# Changing a minibinder against calmodulin

The target is calmodulin from Vitrella brassicaformis.

Target sequence: MASAAAAGLSEIVQKQSVEAFKLLDRGSTGMLTAYQIAVAMRSLGHDLADEELDEVIQEYDVHVRGGINLDDFLSLVAKKEENTAEYEKLVHAFQVLDKDGNGFVSKERLKELMTTVGDKYTEGEFDELISEVKISSDGMLDYRELVHLLLRRGD

Starting binder, 67 residues: SDKDEEILILIIEFIKTLIKKIKYLRELLKLKDEDDPEERKEKIKEYKKYNEKYMKAAEKLAKALEQ

Predicted starting complex, target first:
């Protein structure tokens, strides 16, 4: 039970995750199928989009293995719990900068800081970081979109 | 202002360290227990290093926001 998969979970969330796994593993096979994974994650507060479920199926070879085991499921829960917490932390930090509450930050100001402060990004690295973020005609970017993309790229 | 500039700098460091923490956590979670004990040990070490940097950056940002 003290596997690396469980190391990223609070004791309460770990207990809830084990319970959800056992309830959905009706045949006591030790495995959850793709449908059961989606239901278990929803019971833990994580609605998986179709794209997210497809990624899980591919990453864990669910079609070949017939499902995922408890350790794999706990790893998936830990990943989703960390992403939710980190999304909220990053958005809150940008909200402090966004004194008008409009949901945007200046691309050029962000670029200036990321290329001049601390472990500096090159301009090319910065351009790659924001490459999928829509930039308005006045040079503003939606920081919720940025944070969402940053956390997806870490997958 | 000087305070706003300080907060911006701390946010950038928080973002950079968080991205690294997430990267190394996900690399660690991809490993199976029986695959390679030495590679697993190295991935745990990298994760702990960047998690510590992240926690320090988060603490500095939190203190600046409370003032």
């Amino acid at each position: 039970m003290a596997s690396a998969a469980a190391a990223g979970l609070s004791e309460i969330v770990q207990k809830q995750s084990v319970e959800a796994f056992k309830l959905l593993d009706r045949g006591s096979t030790g495995m959850l199928t793709a449908y059961q994974i989606a239901v278990a994650m929803r019971s833990l507060g994580h609605d998986l989009a179709d794209e997210e479920l497809d990624e899980v199926i591919q990453e864990y070879d669910v079609h070949v293995r017939g499902g995922i085991n408890l350790d794999d499921f706990l790893s998936l829960v830990a990943k989703k719990e960390e992403n939710t917490a980190e999304y909220e932390k990053l958005v809150h930090a940008f909200q402090v900068l966004d004194k008008d509450g409009n949901g945007f930050v200046s691309k050029e100001r962000l670029k200036e800081l990321m290329t001049t402060v601390g472990d500096k990004y090159t301009e090319g690295e910065f351009d790659e970081l924001i490459s999928e973020v829509k930039i308005s005609s006045d040079g503003m970017l939606d920081y919720r979109e940025l944070v969402h993309l940053l956390l997806r790229r870490g997958d | 202002s000087d305070k706003d500039e300080e907060i911006l700098i701390l946010i950038i460091e928080f973002i950079k360290t968080l991205i690294k923490k997430i990267k190394y956590l996900r690399e660690l979670l991809k490993l199976k227990d029986e695959d390679d004990p030495e590679e697993r040990k190295e991935k745990i070490k990298e994760y702990k290093k960047y998690n510590e940097k992240y926690m320090k950056a988060a603490e500095k940002l939190a203190k600046a926001l409370e003032q």

Nothing here is measured: every structure and every effect on binding is a computed prediction.

## K16I

Problem: If the K16I variant were made, would it be expected to lose its grip on the target?

Solution: No, its predicted grip tightens greatly. The starting binder cannot be placed reliably, but now I16, on its first helix, rests against target M114, D119 and Y121. A compact, nonpolar side chain probably suits the methionine and tyrosine better than a charged one. This design becomes the running best.

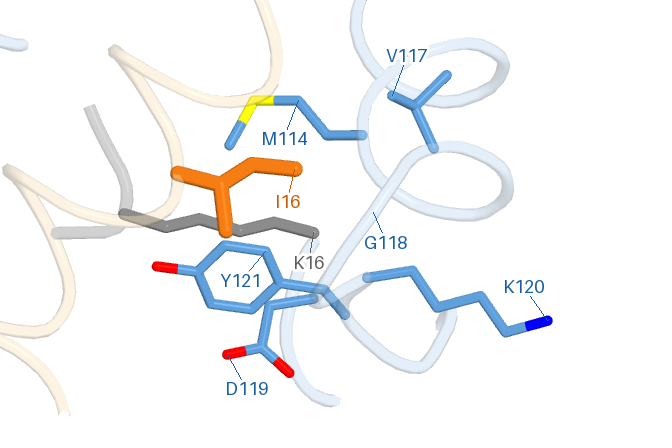
K16I near target M114, D119 and Y121, with the old side chain gray, the new one orange and target residues blue. Only one of the repeated predictions is pictured each time, with dashes for its possible hydrogen bonds; the text follows the consensus of the predictions, so the two can differ.

## I12K/E13L

Problem: Is I12K/E13L predicted to bind less well than the running best?

Solution: Yes, far less well, and the model loses any clear placement. Binder I12 sits among target L97, L113, M114 and V117, while E13 only grazes V117 and G118. A charge in that oily cluster is the likelier culprit, though neither change is tested alone.

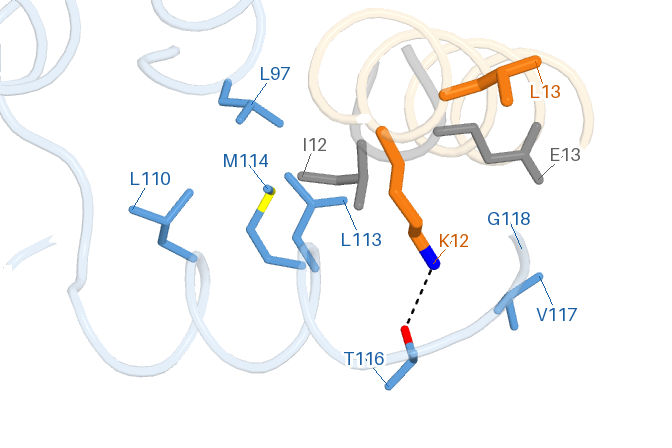
I12K/E13L with target L97, L113, M114, V117 and G118.

## L18K

Problem: With L18K, is modelled binding tightened or loosened?

Solution: Loosened, by the look of it. Binder L18 leans on target L90, whereas lysine meets L151 and forms a salt bridge with E86. The binder shifts: D4 and E5 pair with target K99 and R109, but I11 leaves target V96 and L97, and I12 also leaves L97. The new salt bridges apparently cannot repay the lost nonpolar packing.

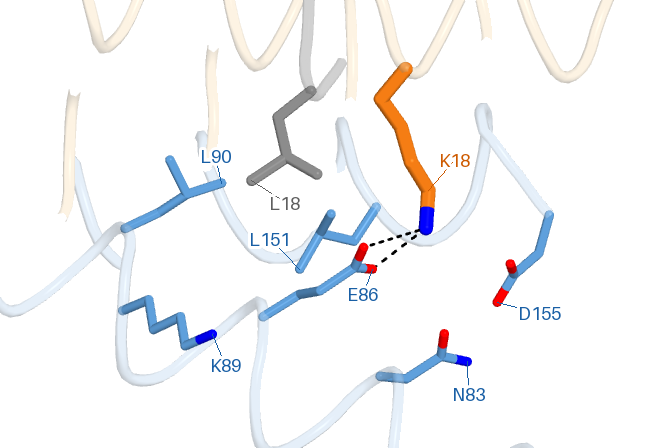
L18K with target E86, L90 and L151.

## I11W/R26W

Problem: After I11W/R26W, does predicted binding go down?

Solution: Yes, steeply, leaving no dependable binding arrangement. In the running best, I11 lies against target A93, V96 and L97, and R26 hydrogen-bonds to the backbone of target L150. Tryptophan may be too bulky at either site, but the two effects cannot be separated.

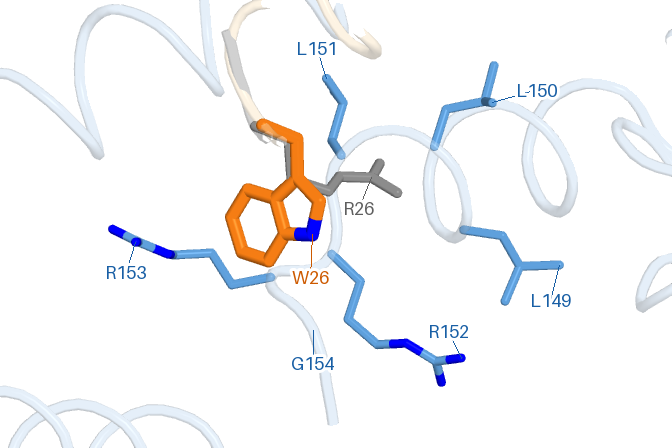
R26W near target L150 to G154, with the variant laid onto the earlier design's pose.

## I11T

Problem: Is computed binding diminished in the I11T variant?

Solution: No; it is enhanced. Threonine touches the same target residues as isoleucine, A93, V96 and L97, and farther along the helix binder R26 gains a hydrogen bond to the target's R153 backbone. The smaller side chain may let the helix settle more comfortably, though the local contacts do not explain the gain. The running best is now K16I/I11T.

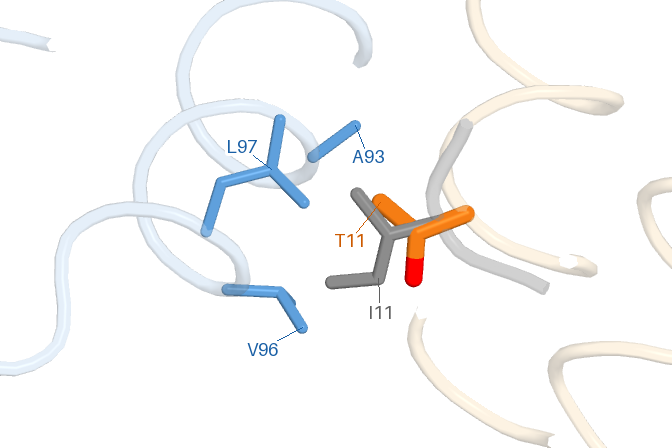
I11T with target A93, V96 and L97.

## K21V/K32M

Problem: Would a K21V/K32M variant be expected to lose its grip?

Solution: Yes, its predicted grip loosens sharply. Binder K21 only brushes target E82 and E86, and valine makes no lasting contact. Position 32, in a binder loop, stays clear of the target either way. Losing a positive charge near two glutamates may hurt, but such faint contacts do not account for so large a drop.

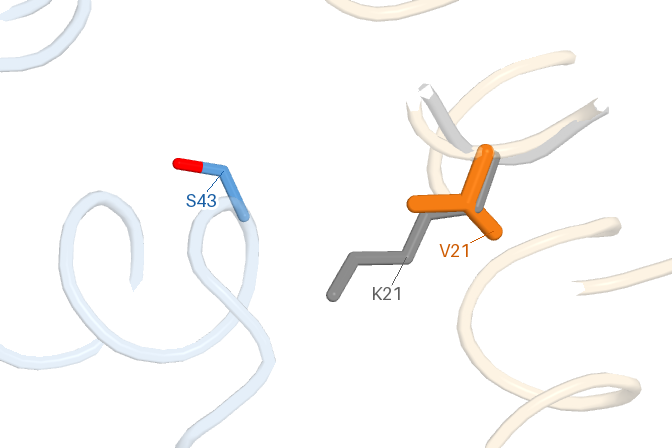
K21V with target S43, the old binder laid onto the new pose.

## E13N

Problem: Does E13N bind less well than the running best in the prediction?

Solution: No, it is predicted to bind about as well. Asparagine keeps the glutamate's hydrogen bond to the target's D119 backbone but lets go of G118. Elsewhere, binder Y50 gains a hydrogen bond to D119, and binder R26 trades the target's R153 backbone for N83 and G154. These exchanges seem to balance, and the change is not kept.

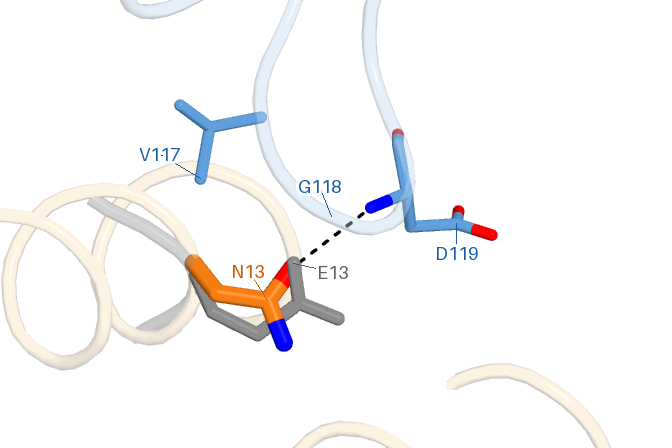
E13N with target V117, G118 and D119.

## I16F/R26F

Problem: With I16F/R26F, is predicted binding tightened or loosened?

Solution: Loosened a great deal, by the look of it, with no convincing placement left. The changes replace binder I16, nestled against target M114, D119 and Y121, and R26, which hydrogen-bonds to the backbone of target L151 and R153. Phenylalanine might crowd the first site and cannot form those bonds at the second; either could be responsible.

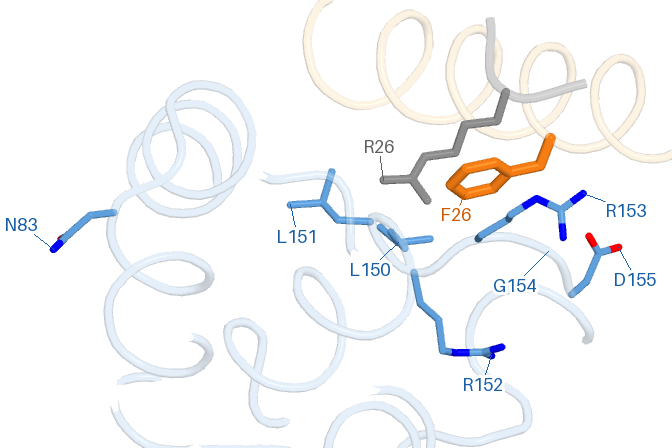
R26F with target N83 and L150 to D155.

## L25R/R26Q

Problem: After L25R/R26Q, does modelled binding go down?

Solution: No, it goes up instead. Binder L25 has no stable partner, but arginine forms salt bridges with target E82 and E86 and a hydrogen bond with N83. Q26 gives up the target's L151 and R153 backbone, bonding to that of L150 and touching G154. Binder I22 and K23 also come to rest on L150.

A positive charge facing the acidic pair is a plausible source of the gain, although the credit belongs to both changes together. Both join the running best.

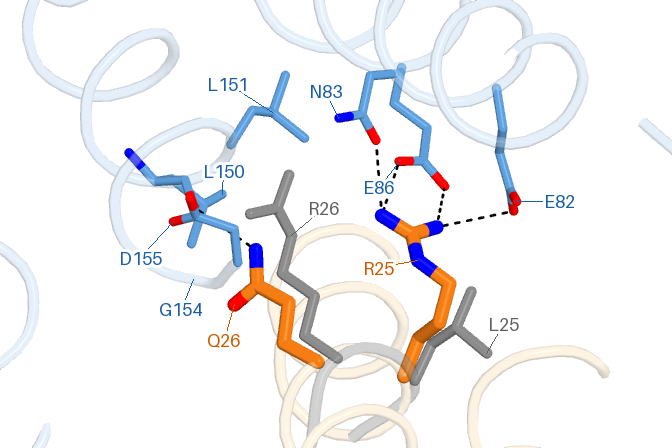
L25R/R26Q with target E82, N83, E86, L150 and G154.

## I12V

Problem: Is predicted binding diminished in the I12V variant?

Solution: No, it is essentially undiminished. Valine still reaches target L113, M114 and V117. It falls short of L97, but binder I15 picks up that contact, which may explain why a shorter nonpolar residue is tolerated. I12 stays.

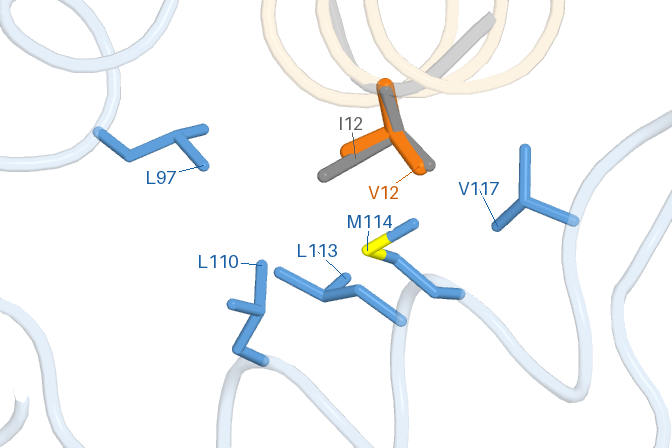
I12V with target L97, L113, M114 and V117.

## E13Q

Problem: If the E13Q variant were made, would it be expected to lose its grip?

Solution: No, its predicted grip stays about the same. Binder E13 now lies against target V117 and G118, while glutamine hydrogen-bonds to both the backbone and side chain of D119. Binder R25 loses its bond to target N83. Extra bonds to this target loop bring no evident net benefit, so E13 remains.

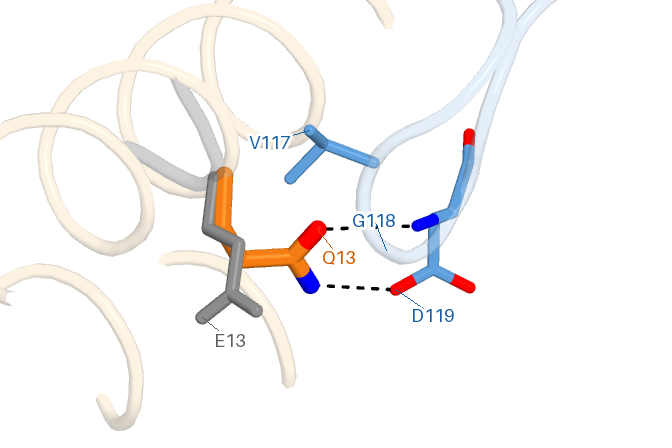
E13Q with target V117, G118 and D119.

## I19W

Problem: Is I19W predicted to bind less well than the running best?

Solution: Yes, less well. Binder I19 sits against target L90, L129 and L150. Tryptophan keeps those and adds F94, L146 and V147, while binder K21 loses its salt bridge with target E86. The large ring may strain the helix's fit: touching more residues need not mean fitting better.

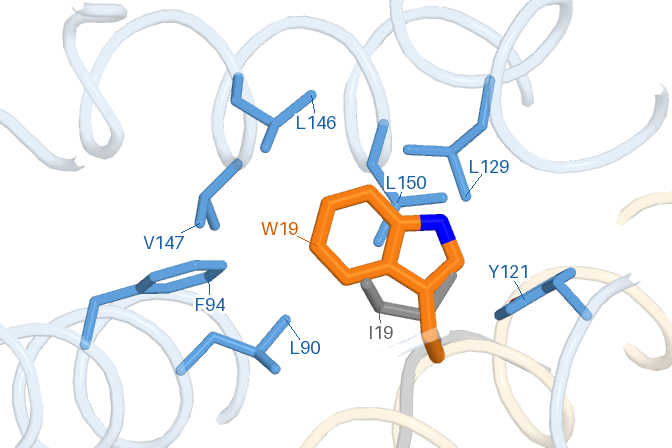
I19W with target L90, F94, L129, L146, V147 and L150.

## R25K

Problem: With R25K, is computed binding tightened or loosened?

Solution: Seemingly neither. Lysine preserves the salt bridges with target E82 and E86, though the hydrogen bond to N83 goes, as does binder K21's bridge to E86. This suggests that positive charge matters more here than arginine's particular shape. R25 is retained.

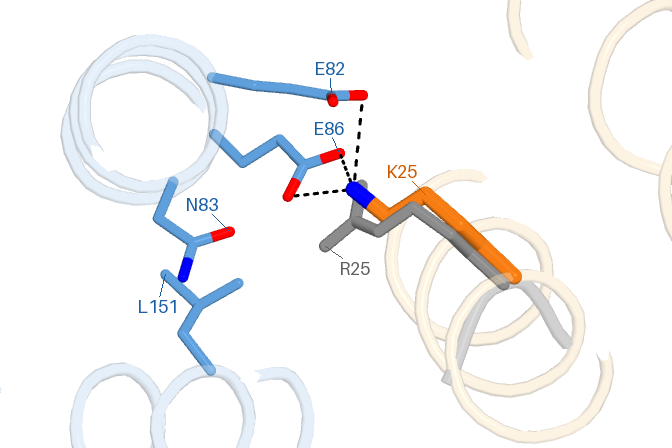
R25K with target E82, N83 and E86.

## K20Y

Problem: After K20Y, does predicted binding go down?

Solution: No, it stays roughly level. Binder K20 grips target D119 through a salt bridge and a backbone hydrogen bond, and leans on Y121. Tyrosine keeps Y121 but bonds to target E125 instead, and binder K23 slips off target L150. One polar partner seems able to replace another, and K20 stays.

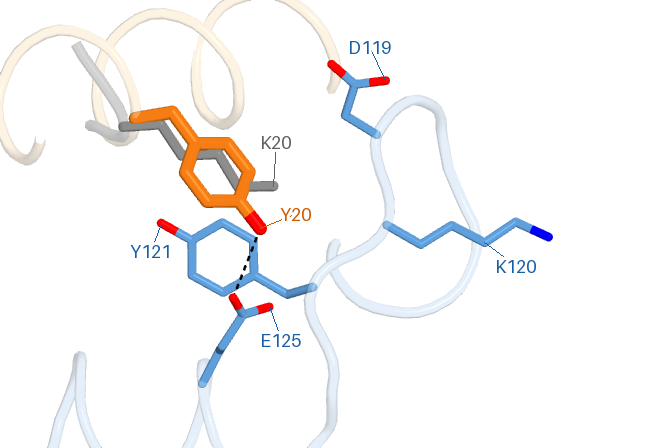
K20Y with target D119, Y121 and E125.

## L8I

Problem: Is modelled binding diminished in the L8I variant?

Solution: No, it is about the same. Binder L8 touches target L113, and isoleucine adds L97 just as binder I12 loses it. The nonpolar contact appears merely to change hands, and the running best is unchanged.

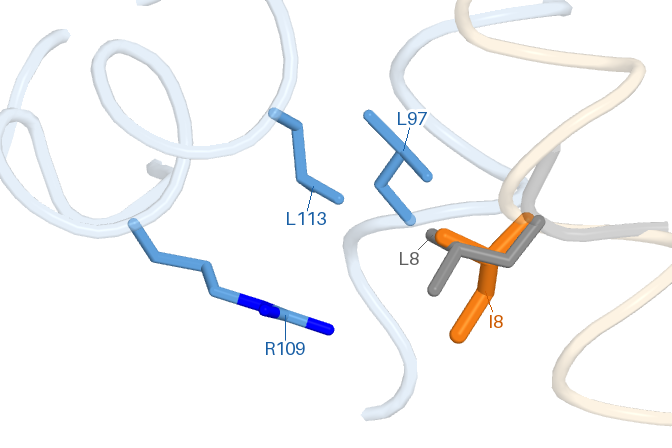
L8I with target L97, R109 and L113.

## E13N/K30R

Problem: Would an E13N/K30R variant be expected to lose its grip?

Solution: No, its predicted grip holds about steady. Binder N13 exchanges contact with target V117 and G118 for a hydrogen bond to the D119 backbone, in keeping with the earlier tolerance of polar residues here. Binder position 30 has no consistent target partner as lysine or arginine. Neither change is kept.

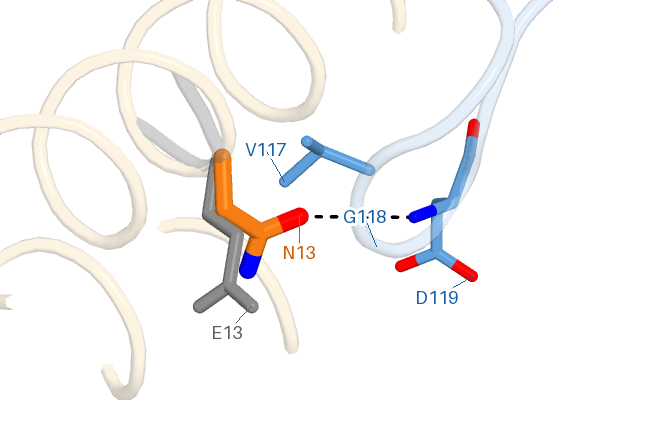
E13N with target V117, G118 and D119.

## I15W

Problem: Is I15W predicted to bind less well than the running best?

Solution: Yes, far less well, and the binder can no longer be placed with confidence. Its I15 is tucked against target A93, F94 and M114, in the middle of the nonpolar face. There is probably no room for tryptophan without pushing the helix away.

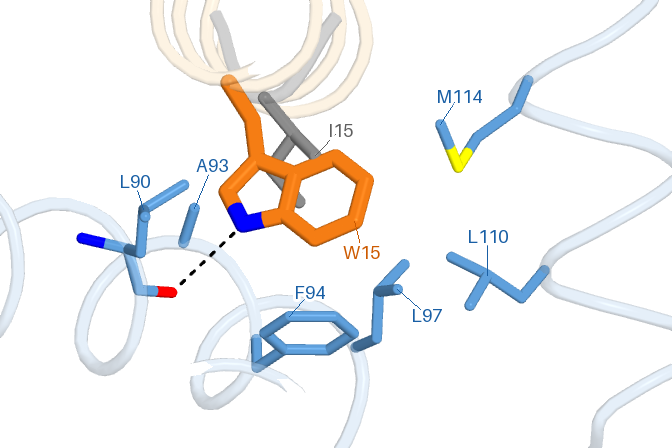
I15W with target A93, F94 and M114.

## What this target wants from a binder

The best design overall is I11T/K16I/L25R/R26Q, with a confidently modelled interface and far better predicted binding than the start.

Final sequence: SDKDEEILILTIEFIITLIKKIKYRQELLKLKDEDDPEERKEKIKEYKKYNEKYMKAAEKLAKALEQ

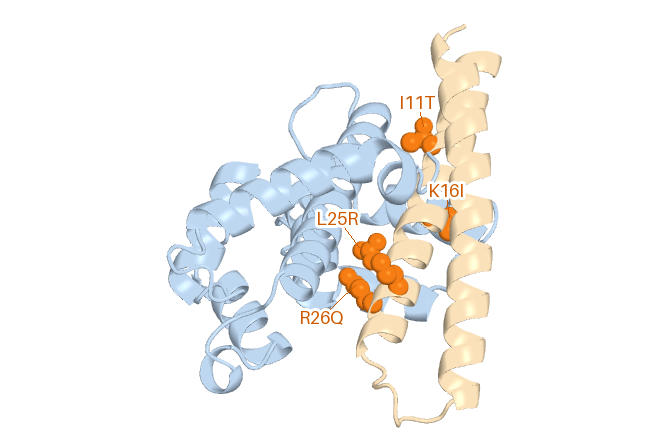
The final complex, with the target pale blue, the binder pale orange and side chains that differ from the start as orange spheres.

The predictions favor a helix with medium-sized nonpolar side chains at binder positions 8, 12, 15, 16, 18, 19 and 22, covering target L90, F94, L97, L113, M114, Y121 and L150. Isoleucine at 16 gives the largest gain, and threonine beats isoleucine at 11. L8I and I12V are each tolerated.

Around that core, they favor positive charges at binder 21 and 25, facing target E82 and E86, with arginine or lysine serving at 25. Glutamine at 26, tested only alongside the change at 25, bonds to the target's backbone. Binder 13 accepts glutamate, asparagine or glutamine, and 20 accepts lysine or tyrosine.

The predictions disfavor tryptophan at binder 15 and 19 and lysine at 18. Lysine at 12, large rings at 11, 16 or 26, and valine at 21 also deserve caution, although each fares badly only as part of a pair.